# Side-chain changes in a minibinder against a bacterial Rieske protein

Target, a bacterial Rieske domain-containing protein: MGIKSSKRNFFQRILGLPVTSEPKDSNCWSYSGGKLVLDLNKAPELKKPGGAIRLEGKDLPERILVFFGEDKKYHVFRNRCSHVGHRRLDPVPGTNTVQCCSVSKSTYDFSGNKIYGPAPHPVIKYDVTVDGDKLSAKIS

Starting minibinder, 93 residues: SIIEELKRILEILSELFEEERRKFRRIGSTEEDEREIEGHLGEIRFVREQLEEARASGDPAEIAEAVQMGIEFILQKILDLIALIELRRRREQ

Computed backbone of the complex, before any changes:
Amino acid sequence: MGIKSSKRNFFQRILGLPVTSEPKDSNCWSYSGGKLVLDLNKAPELKKPGGAIRLEGKDLPERILVFFGEDKKYHVFRNRCSHVGHRRLDPVPGTNTVQCCSVSKSTYDFSGNKIYGPAPHPVIKYDVTVDGDKLSAKIS
Amino acid sequence: SIIEELKRILEILSELFEEERRKFRRIGSTEEDEREIEGHLGEIRFVREQLEEARASGDPAEIAEAVQMGIEFILQKILDLIALIELRRRREQ
């Protein structure tokens, strides 16, 4: 029995690259004082279940994945699989999982616990607070 | 069978990663080097298990899916091996 996967093209699969992109509007988010803040009005990618953005730079200490899950909740993960290569993760549309971009497909639930694949450890998830159109998470 | 050929190729890949482990040790491997190489070997073992499960199932659809995954995995590991070799050679300089 296989595990459901995101649709990636051949080169993305071989190179271990995500389908998730950085936000089109880089002004949708900021990071300071250990806290990530995101304006949901400026991140339309997050309006539909399965929608995701990856955040990198702006003094972030880690790569970050933000997505709106099929459970209708916002999730913030350290965007780093625990397996060799520490590839990025993608949410898998139609499921309640996030999945490493390796061909071996280490897969995690929305609590960050591994449910499939060779990865040895859970991935890190951050607590999310949503207040109106503002999403925030303490990264450090 | 195709799965048995893929498993043979995976054994060769494991031997090549083991040889790189020995080469790294000769020049002074770090704990991270050891963890990375063991991670590759563990992933190869996992995929060999997936290929065997598919073969044992006898289900043509599962076998076809596993063959595609195995081919793509071998390609990915070849790229990983090349990167590992390049890393070792740079340290030798």
């Amino acid at each position: 029995m296989g595990i459901k996967s995101s649709k990636r093209n051949f080169f993305q699969r071989i190179l271990g690259l995500p389908v998730t992109s950085e936000p089109k509007d880089s002004n949708c988010w900021s990071y300071s004082g250990g806290k990530l803040v995101l304006d949901l009005n400026k991140a339309p990618e997050l309006k539909k279940p399965g929608g995701a953005i990856r955040l990198e730079g702006k003094d972030l200490p880690e790569r970050i994945l933000v997505f709106f899950g099929e459970d209708k909740k916002y999730h913030v993960f350290r965007n780093r699989c625990s397996h060799v290569g520490h590839r990025r993760l993608d949410p898998v549309p139609g499921t309640n999982t996030v999945q490493c971009c390796s061909v071996s497909k280490s897969t995690y639930d929305f609590s960050g616990n591994k449910i499939y694949g060779p990865a040895p450890h859970p991935v890190i998830k951050y607590d999310v607070t949503v207040d109106g159109d503002k999403l925030s998470a303490k990264i450090s | 069978s195709i799965i048995e050929e893929l498993k043979r190729i995976l054994e060769i890949l494991s031997e090549l990663f083991e040889e790189e482990r020995r080469k790294f040790r000769r020049i002074g491997s770090t704990e991270e080097d050891e963890r990375e190489i063991e991670g590759h070997l563990g992933e190869i073992r996992f995929v060999r298990e997936q290929l065997e499960e598919a073969r044992a199932s006898g289900d043509p659809a599962e076998i076809a899916e596993a063959v595609q995954m195995g081919i793509e995995f071998i390609l990915q590991k070849i790229l990983d091996l090349i990167a590992l070799i390049e890393l070792r050679r740079r340290r030798e300089q």

The site consists mostly of target loops, around H83–R87, C101–S104 and Y116–P118, together with a helical patch at F10, R13 and I14. Helices 2 and 3 of the binder face this surface. All structures and shifts in binding are computed predictions, and none has been checked by experiment. Each round modifies the parent sequence, meaning the best design so far.

## Contacts along helices 2 and 3

Round 1 introduces F46V and L75M. Binder F46 lies against target Y116, G117 and P118, and L75 against target F10 and I14. Predicted affinity is far lower, and the starting design stays. The variant cannot be placed reliably on the target; loss of the flat ring over the glycine and proline may be responsible, though L75M could contribute.

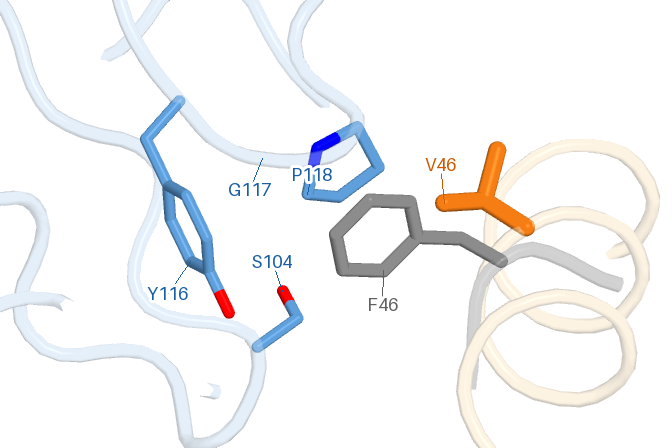
F46V beside target Y116, G117 and P118, with the old side chain gray, the new one orange and target residues blue. In every panel, a dashed line is a polar contact in that particular model; the description keeps to bonds found in a majority of the models.

Round 2 pairs E62F with E72D. Binder E62 has no stable partner, while E72 forms a salt bridge with target R13. The variant ranks higher and becomes the parent sequence. F62 grazes target M1 and D72 keeps the bridge. Elsewhere, binder E32 pairs with target R80 and E43 gains hydrogen bonds to target H83 and S102, although Q50 loses its bond to target Y116. Neither change can be credited alone.

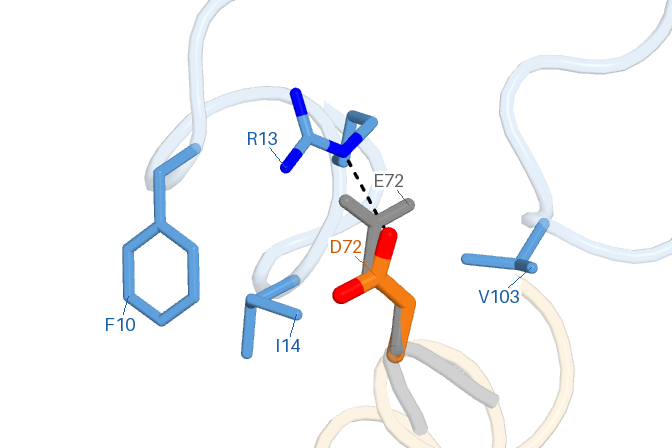
E72D with target R13, I14 and V103.

Round 3 tests E36H and Q76Y. Binder E36 hydrogen-bonds to target G85 and H86, and Q76 to target S102 and the backbone of R13 and V103. A large predicted loss follows, and both are dropped. H36 retains only packing against target V84, while Y76 bonds to target R87 instead of the backbone. The rings probably fit these polar networks poorly.

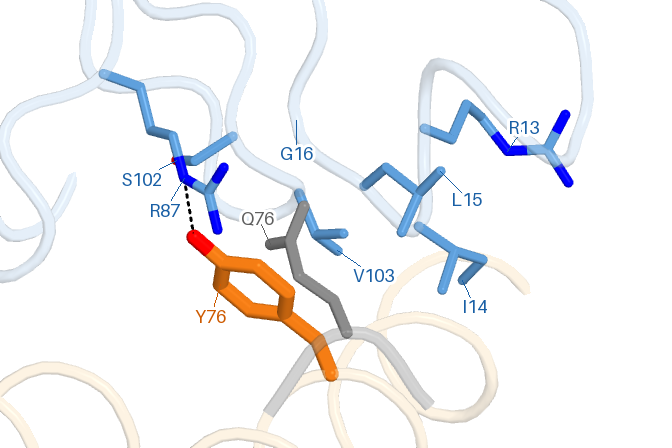
Q76Y with target R13, I14, R87, S102 and V103.

## Helix 2 and the target loop at P118

Round 4 combines E43W and F46S. Binder E43 hydrogen-bonds to target H83, S102 and S104, and F46 covers target Y116–P118. The pair is expected to reduce affinity sharply and is discarded. No dependable bound arrangement emerges. Tryptophan cannot accept hydrogen bonds as a carboxylate does, and serine offers little packing surface, so either could be the cause.

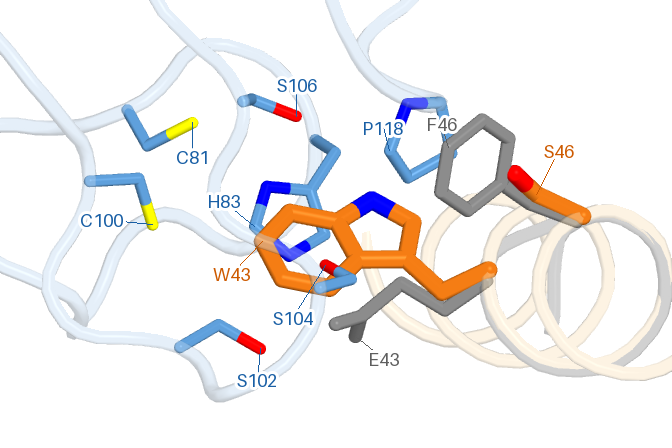
E43W and F46S, laid onto the parent's pose, with target H83, S102, S104 and P118.

Round 5 makes E32D, at the partner of target R80, and F46Y, at the ring over target Y116–P118. The variant ranks far lower and is set aside. D32 loses the salt bridge, Y46 loses target Y116, and binder M69 slips from target V103. The shorter acid may lack reach, or the added hydroxyl may displace the ring.

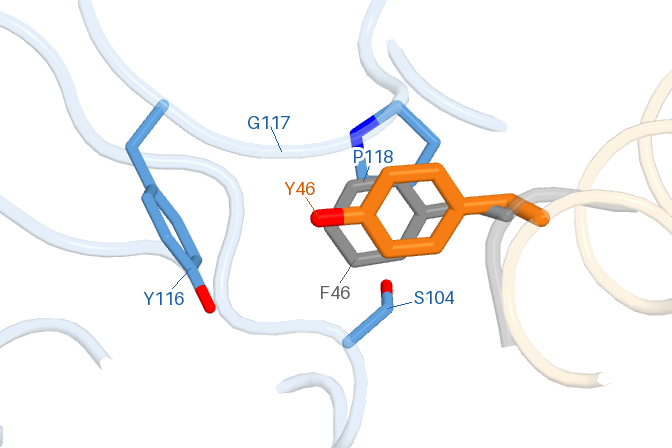
F46Y with target S104, Y116, G117 and P118.

Round 6 applies E43D, at the acid bonded to target H83, S102 and S104, and F46H, over target Y116–P118. These are predicted to diminish binding greatly, and the parent sequence stands. The binder's placement is uncertain, but a shorter acid and a smaller, more polar ring plausibly match these loops less well.

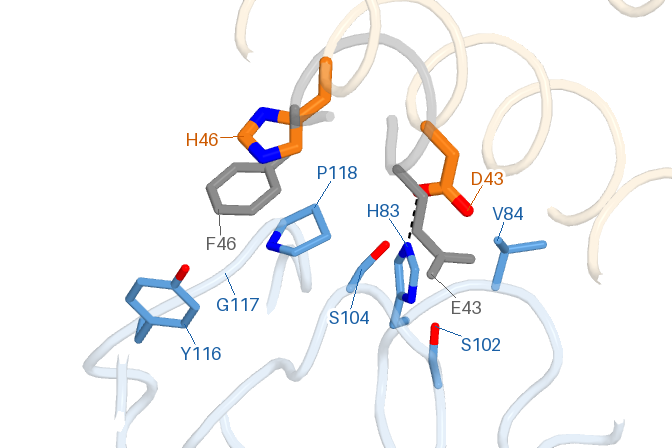
E43D and F46H with target H83, S102, S104, Y116 and P118.

## Around target V103 and V84

Round 7 brings D72E and F73L. Binder D72 pairs with target R13, and F73 rests on target V103. Predicted affinity is higher, and both changes enter the parent sequence. E72 keeps the bridge and also packs along target R13, L73 still meets target V103, and binder Q76 regains a bond to the backbone of target I14. The longer acid, a better-fitting leucine or both may help.

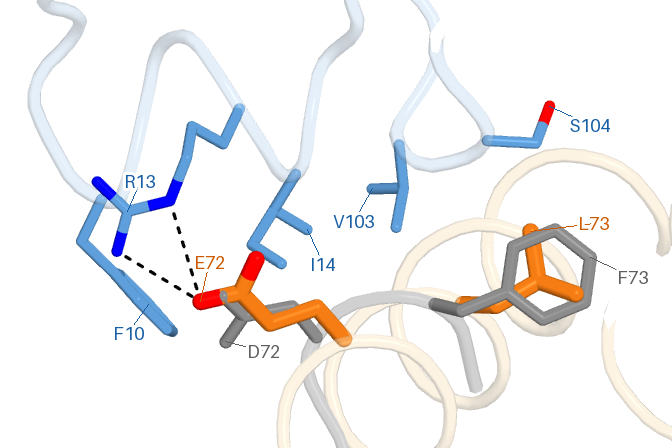
D72E and F73L with target R13, I14 and V103.

Round 8 introduces H40N and F46L, where the old residues contact target V84 and Y116–P118, respectively. The result is a large predicted loss, so neither is kept. N40 only brushes target V84, and L46 misses target Y116. Reduced packing likely outweighs a restored bridge between binder E32 and target R80.

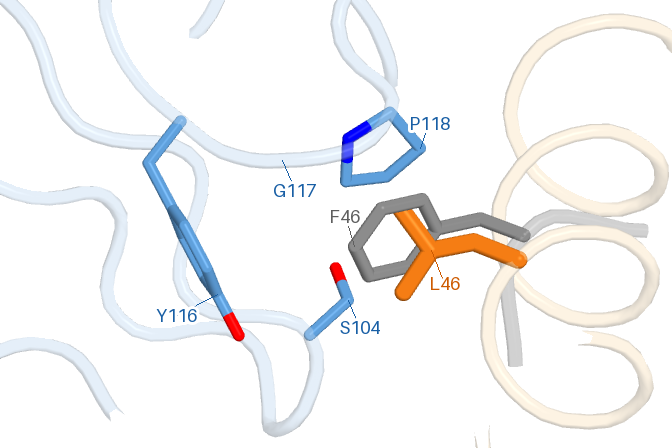
F46L with target Y116, G117 and P118.

Round 9 tests G39S and M69E. Binder G39 lightly contacts target H83 and V84, and M69 skims target V103, S104 and Y116. The variant ranks lower and is dropped. S39 packs against target H83 and E69 forms a salt bridge with target K105, added contacts that do not explain the decline.

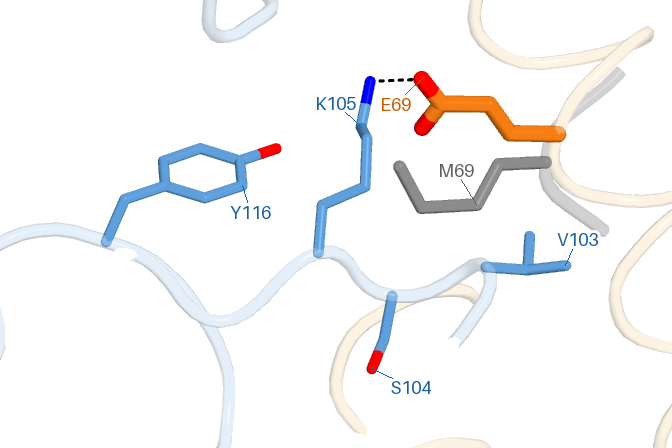
M69E with target V103, S104, K105 and Y116.

Round 10 pairs E36D with L73M. Binder E36 touches target V84 and bonds to H86, while L73 contacts target V103. Predicted affinity is essentially unchanged, and the parent sequence is retained. D36 bonds to the backbone of target G85 instead, and M73 spans target V103 and S104, apparently an even exchange.

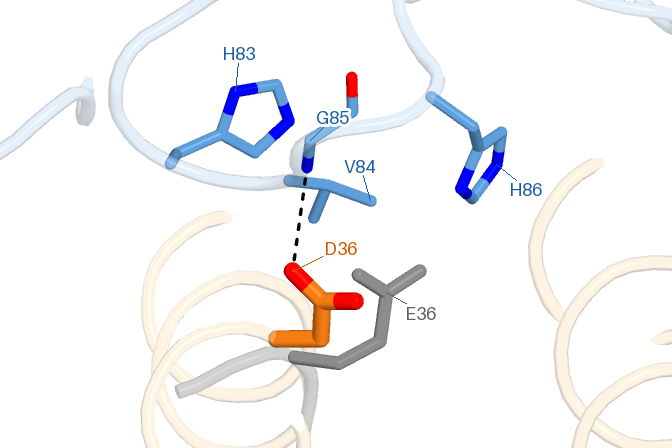
E36D with target V84, G85 and H86.

## The target's loops and N-terminal edge

Round 11 combines F46W and Q76E. Binder F46 covers target Y116–P118, and Q76 bonds to target S102 and the backbone of R13, I14 and V103. The pair is predicted to boost binding and is carried forward. W46 meets the same loop residues with a broader ring. E76 keeps the bonds to target S102 and V103 and adds a salt bridge to target R87. Either the larger surface or the complementary charge could account for the gain.

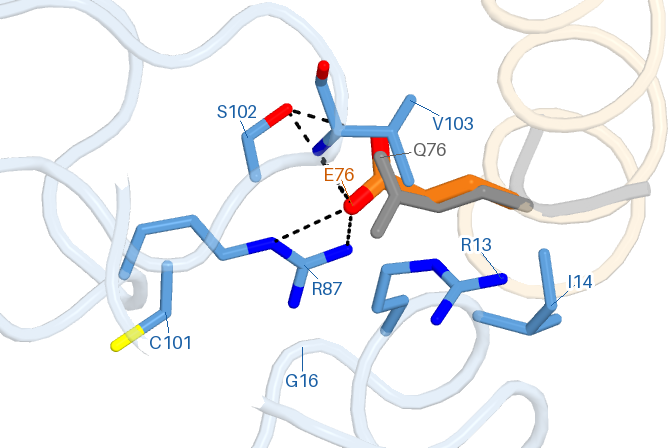
Q76E with target R13, R87, S102 and V103.

Round 12 makes F62W and L73F, at residues resting on target M1 and V103, respectively. Predicted affinity is much lower, and both are rejected. W62 still meets target M1, but F73 scarcely reaches target V103, and binder E32 and E36 lose polar links to target R80, G85 and H86. The extra bulk may disturb how the helices sit.

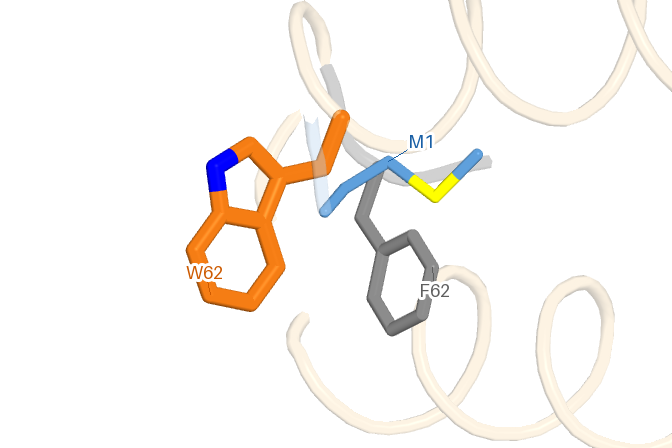
F62W with target M1.

Round 13 introduces F62M and E72I. Binder F62 contacts target M1, while E72 pairs with target R13 and touches I14 and V103. The changes are expected to reduce affinity and are not adopted. M62 makes only glancing contact, and I72 packs against target R13 and V103 without a charge. The missing bridge, looser packing or both may be responsible.

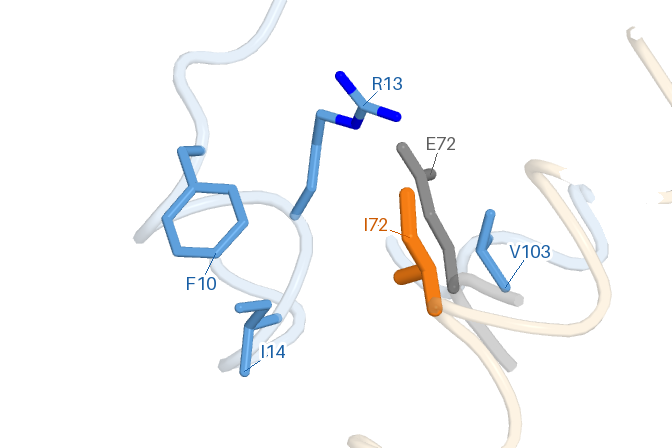
E72I with target F10, R13, I14 and V103.

Round 14 tests E36D and W46A. Binder E36 engages target R80 and V84–H86, and W46 covers target Y116–P118. The variant ranks far below the parent sequence, which stays. The binder shifts, A46 has no lasting contact, D36 holds only target H86, and E43 loses target S102 and P118. Since E36D is tolerated alongside L73M in round 10, removal of the ring is the likelier cause, though it is not isolated.

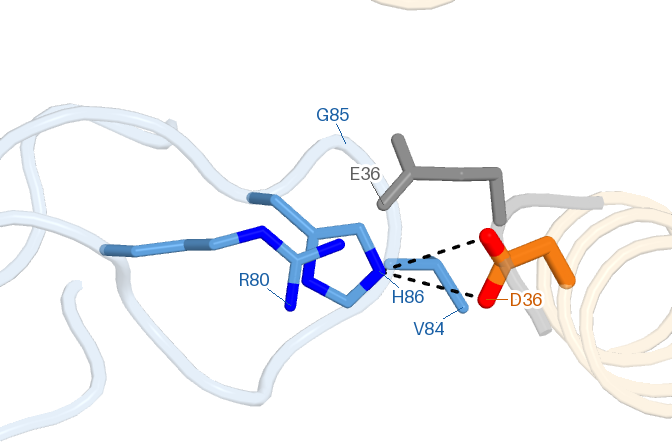
E36D with target R80, V84, G85 and H86.

Round 15 applies F62I and E76Q, where the old residues pack against target M1 and pair with target R87, respectively. Predicted binding is about the same, and the parent sequence stands. I62 grazes target M1, while Q76 trades the salt bridge for backbone bonds to target R13 and I14. Amide and acid appear to offer comparable ways of engaging this polar patch.

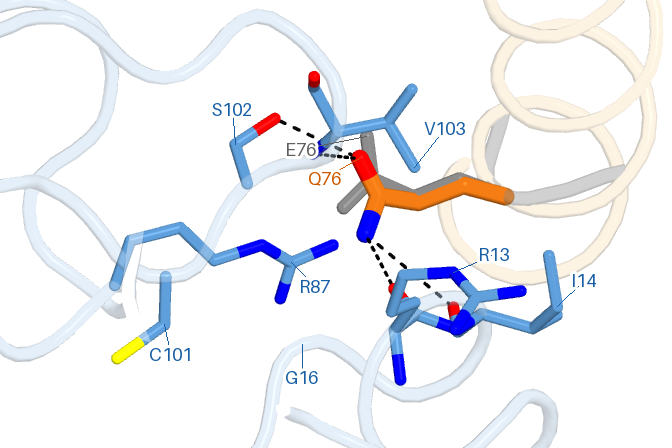
E76Q with target R13, I14, R87, S102 and V103.

## Either side of target S104

Round 16 combines E43P and M69G. Binder E43 bonds to target H83, S102 and S104, while M69 sits loosely by target V103, S104 and Y116. The predicted loss is large, and both are discarded. No reliable complex is obtained. Proline removes the carboxylate, and both new residues tend to destabilize helices, so the fold may suffer too.

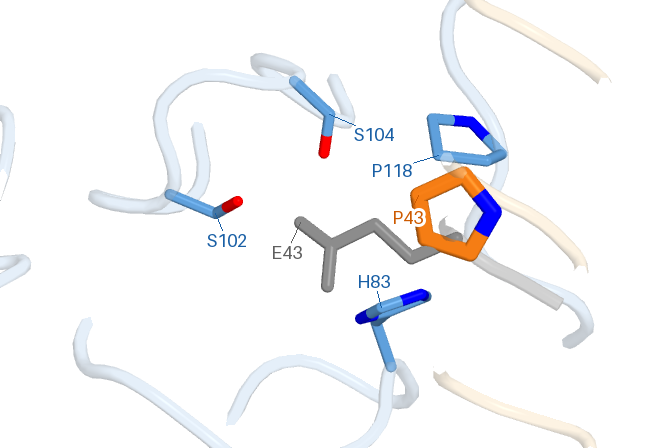
E43P with target H83, S102, S104 and P118.

Round 17 pairs R48Y with M69E. Binder R48 has no consistent partner, and M69 lightly touches the target around S104. Predicted affinity is far lower, leaving the parent sequence in place. Y48 remains unengaged. Binder E69 and E65 pair with target K105, but E32 and E36 lose links to target R80, G85 and H86. Both variants carrying M69E rank lower, suggesting, without isolating it, that this charge costs more than its bridge returns.

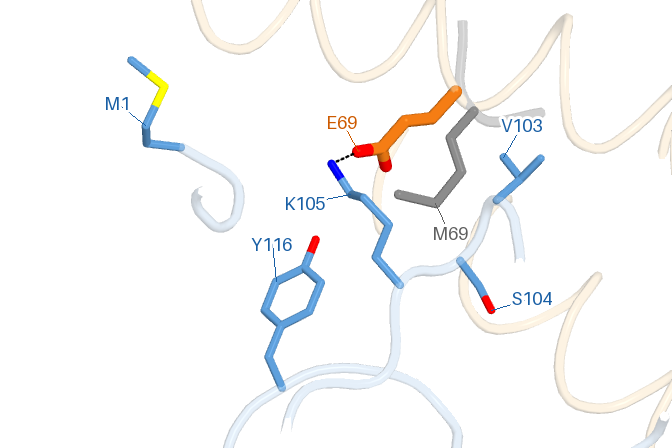
M69E with target V103, S104, K105 and Y116.

## The interface as a whole

The best design is the one from round 11: SIIEELKRILEILSELFEEERRKFRRIGSTEEDEREIEGHLGEIRWVREQLEEARASGDPAFIAEAVQMGIELILEKILDLIALIELRRRREQ

It differs from the start by F46W, E62F, F73L and Q76E. Its predicted affinity is far higher, and its interface is modelled with confidence.

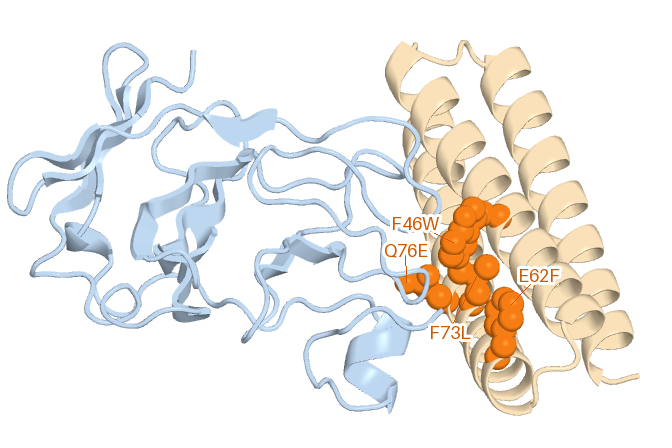
The final complex, with the target pale blue, the binder pale orange and side chains that differ from the start as orange spheres.

On binder helix 2, the predictions favor tryptophan or phenylalanine at 46, covering target Y116–P118, and glutamate at 43, bonding to target H83, S102 and S104. Binder E32 and an acid at 36 serve the target loop from R80 to H86, with binder H40 against target V84.

On helix 3, they favor an acid at 72 for target R13, and glutamate or glutamine at 76 beside target S102 and V103, while binder D80 pairs with target R87. Nonpolar contacts complete the interface: leucine or methionine at 73 on target V103, L75 on target F10 and I14, and phenylalanine, or possibly isoleucine, at 62 near target M1.

The predictions disfavor smaller or more polar residues at binder position 46, including tyrosine, as well as replacement of E43, glutamate at 69, rings at 36 and 76, added bulk at 62 and 73 together, and helix-breaking residues. Because the changes come in pairs, each single-position preference remains an inference.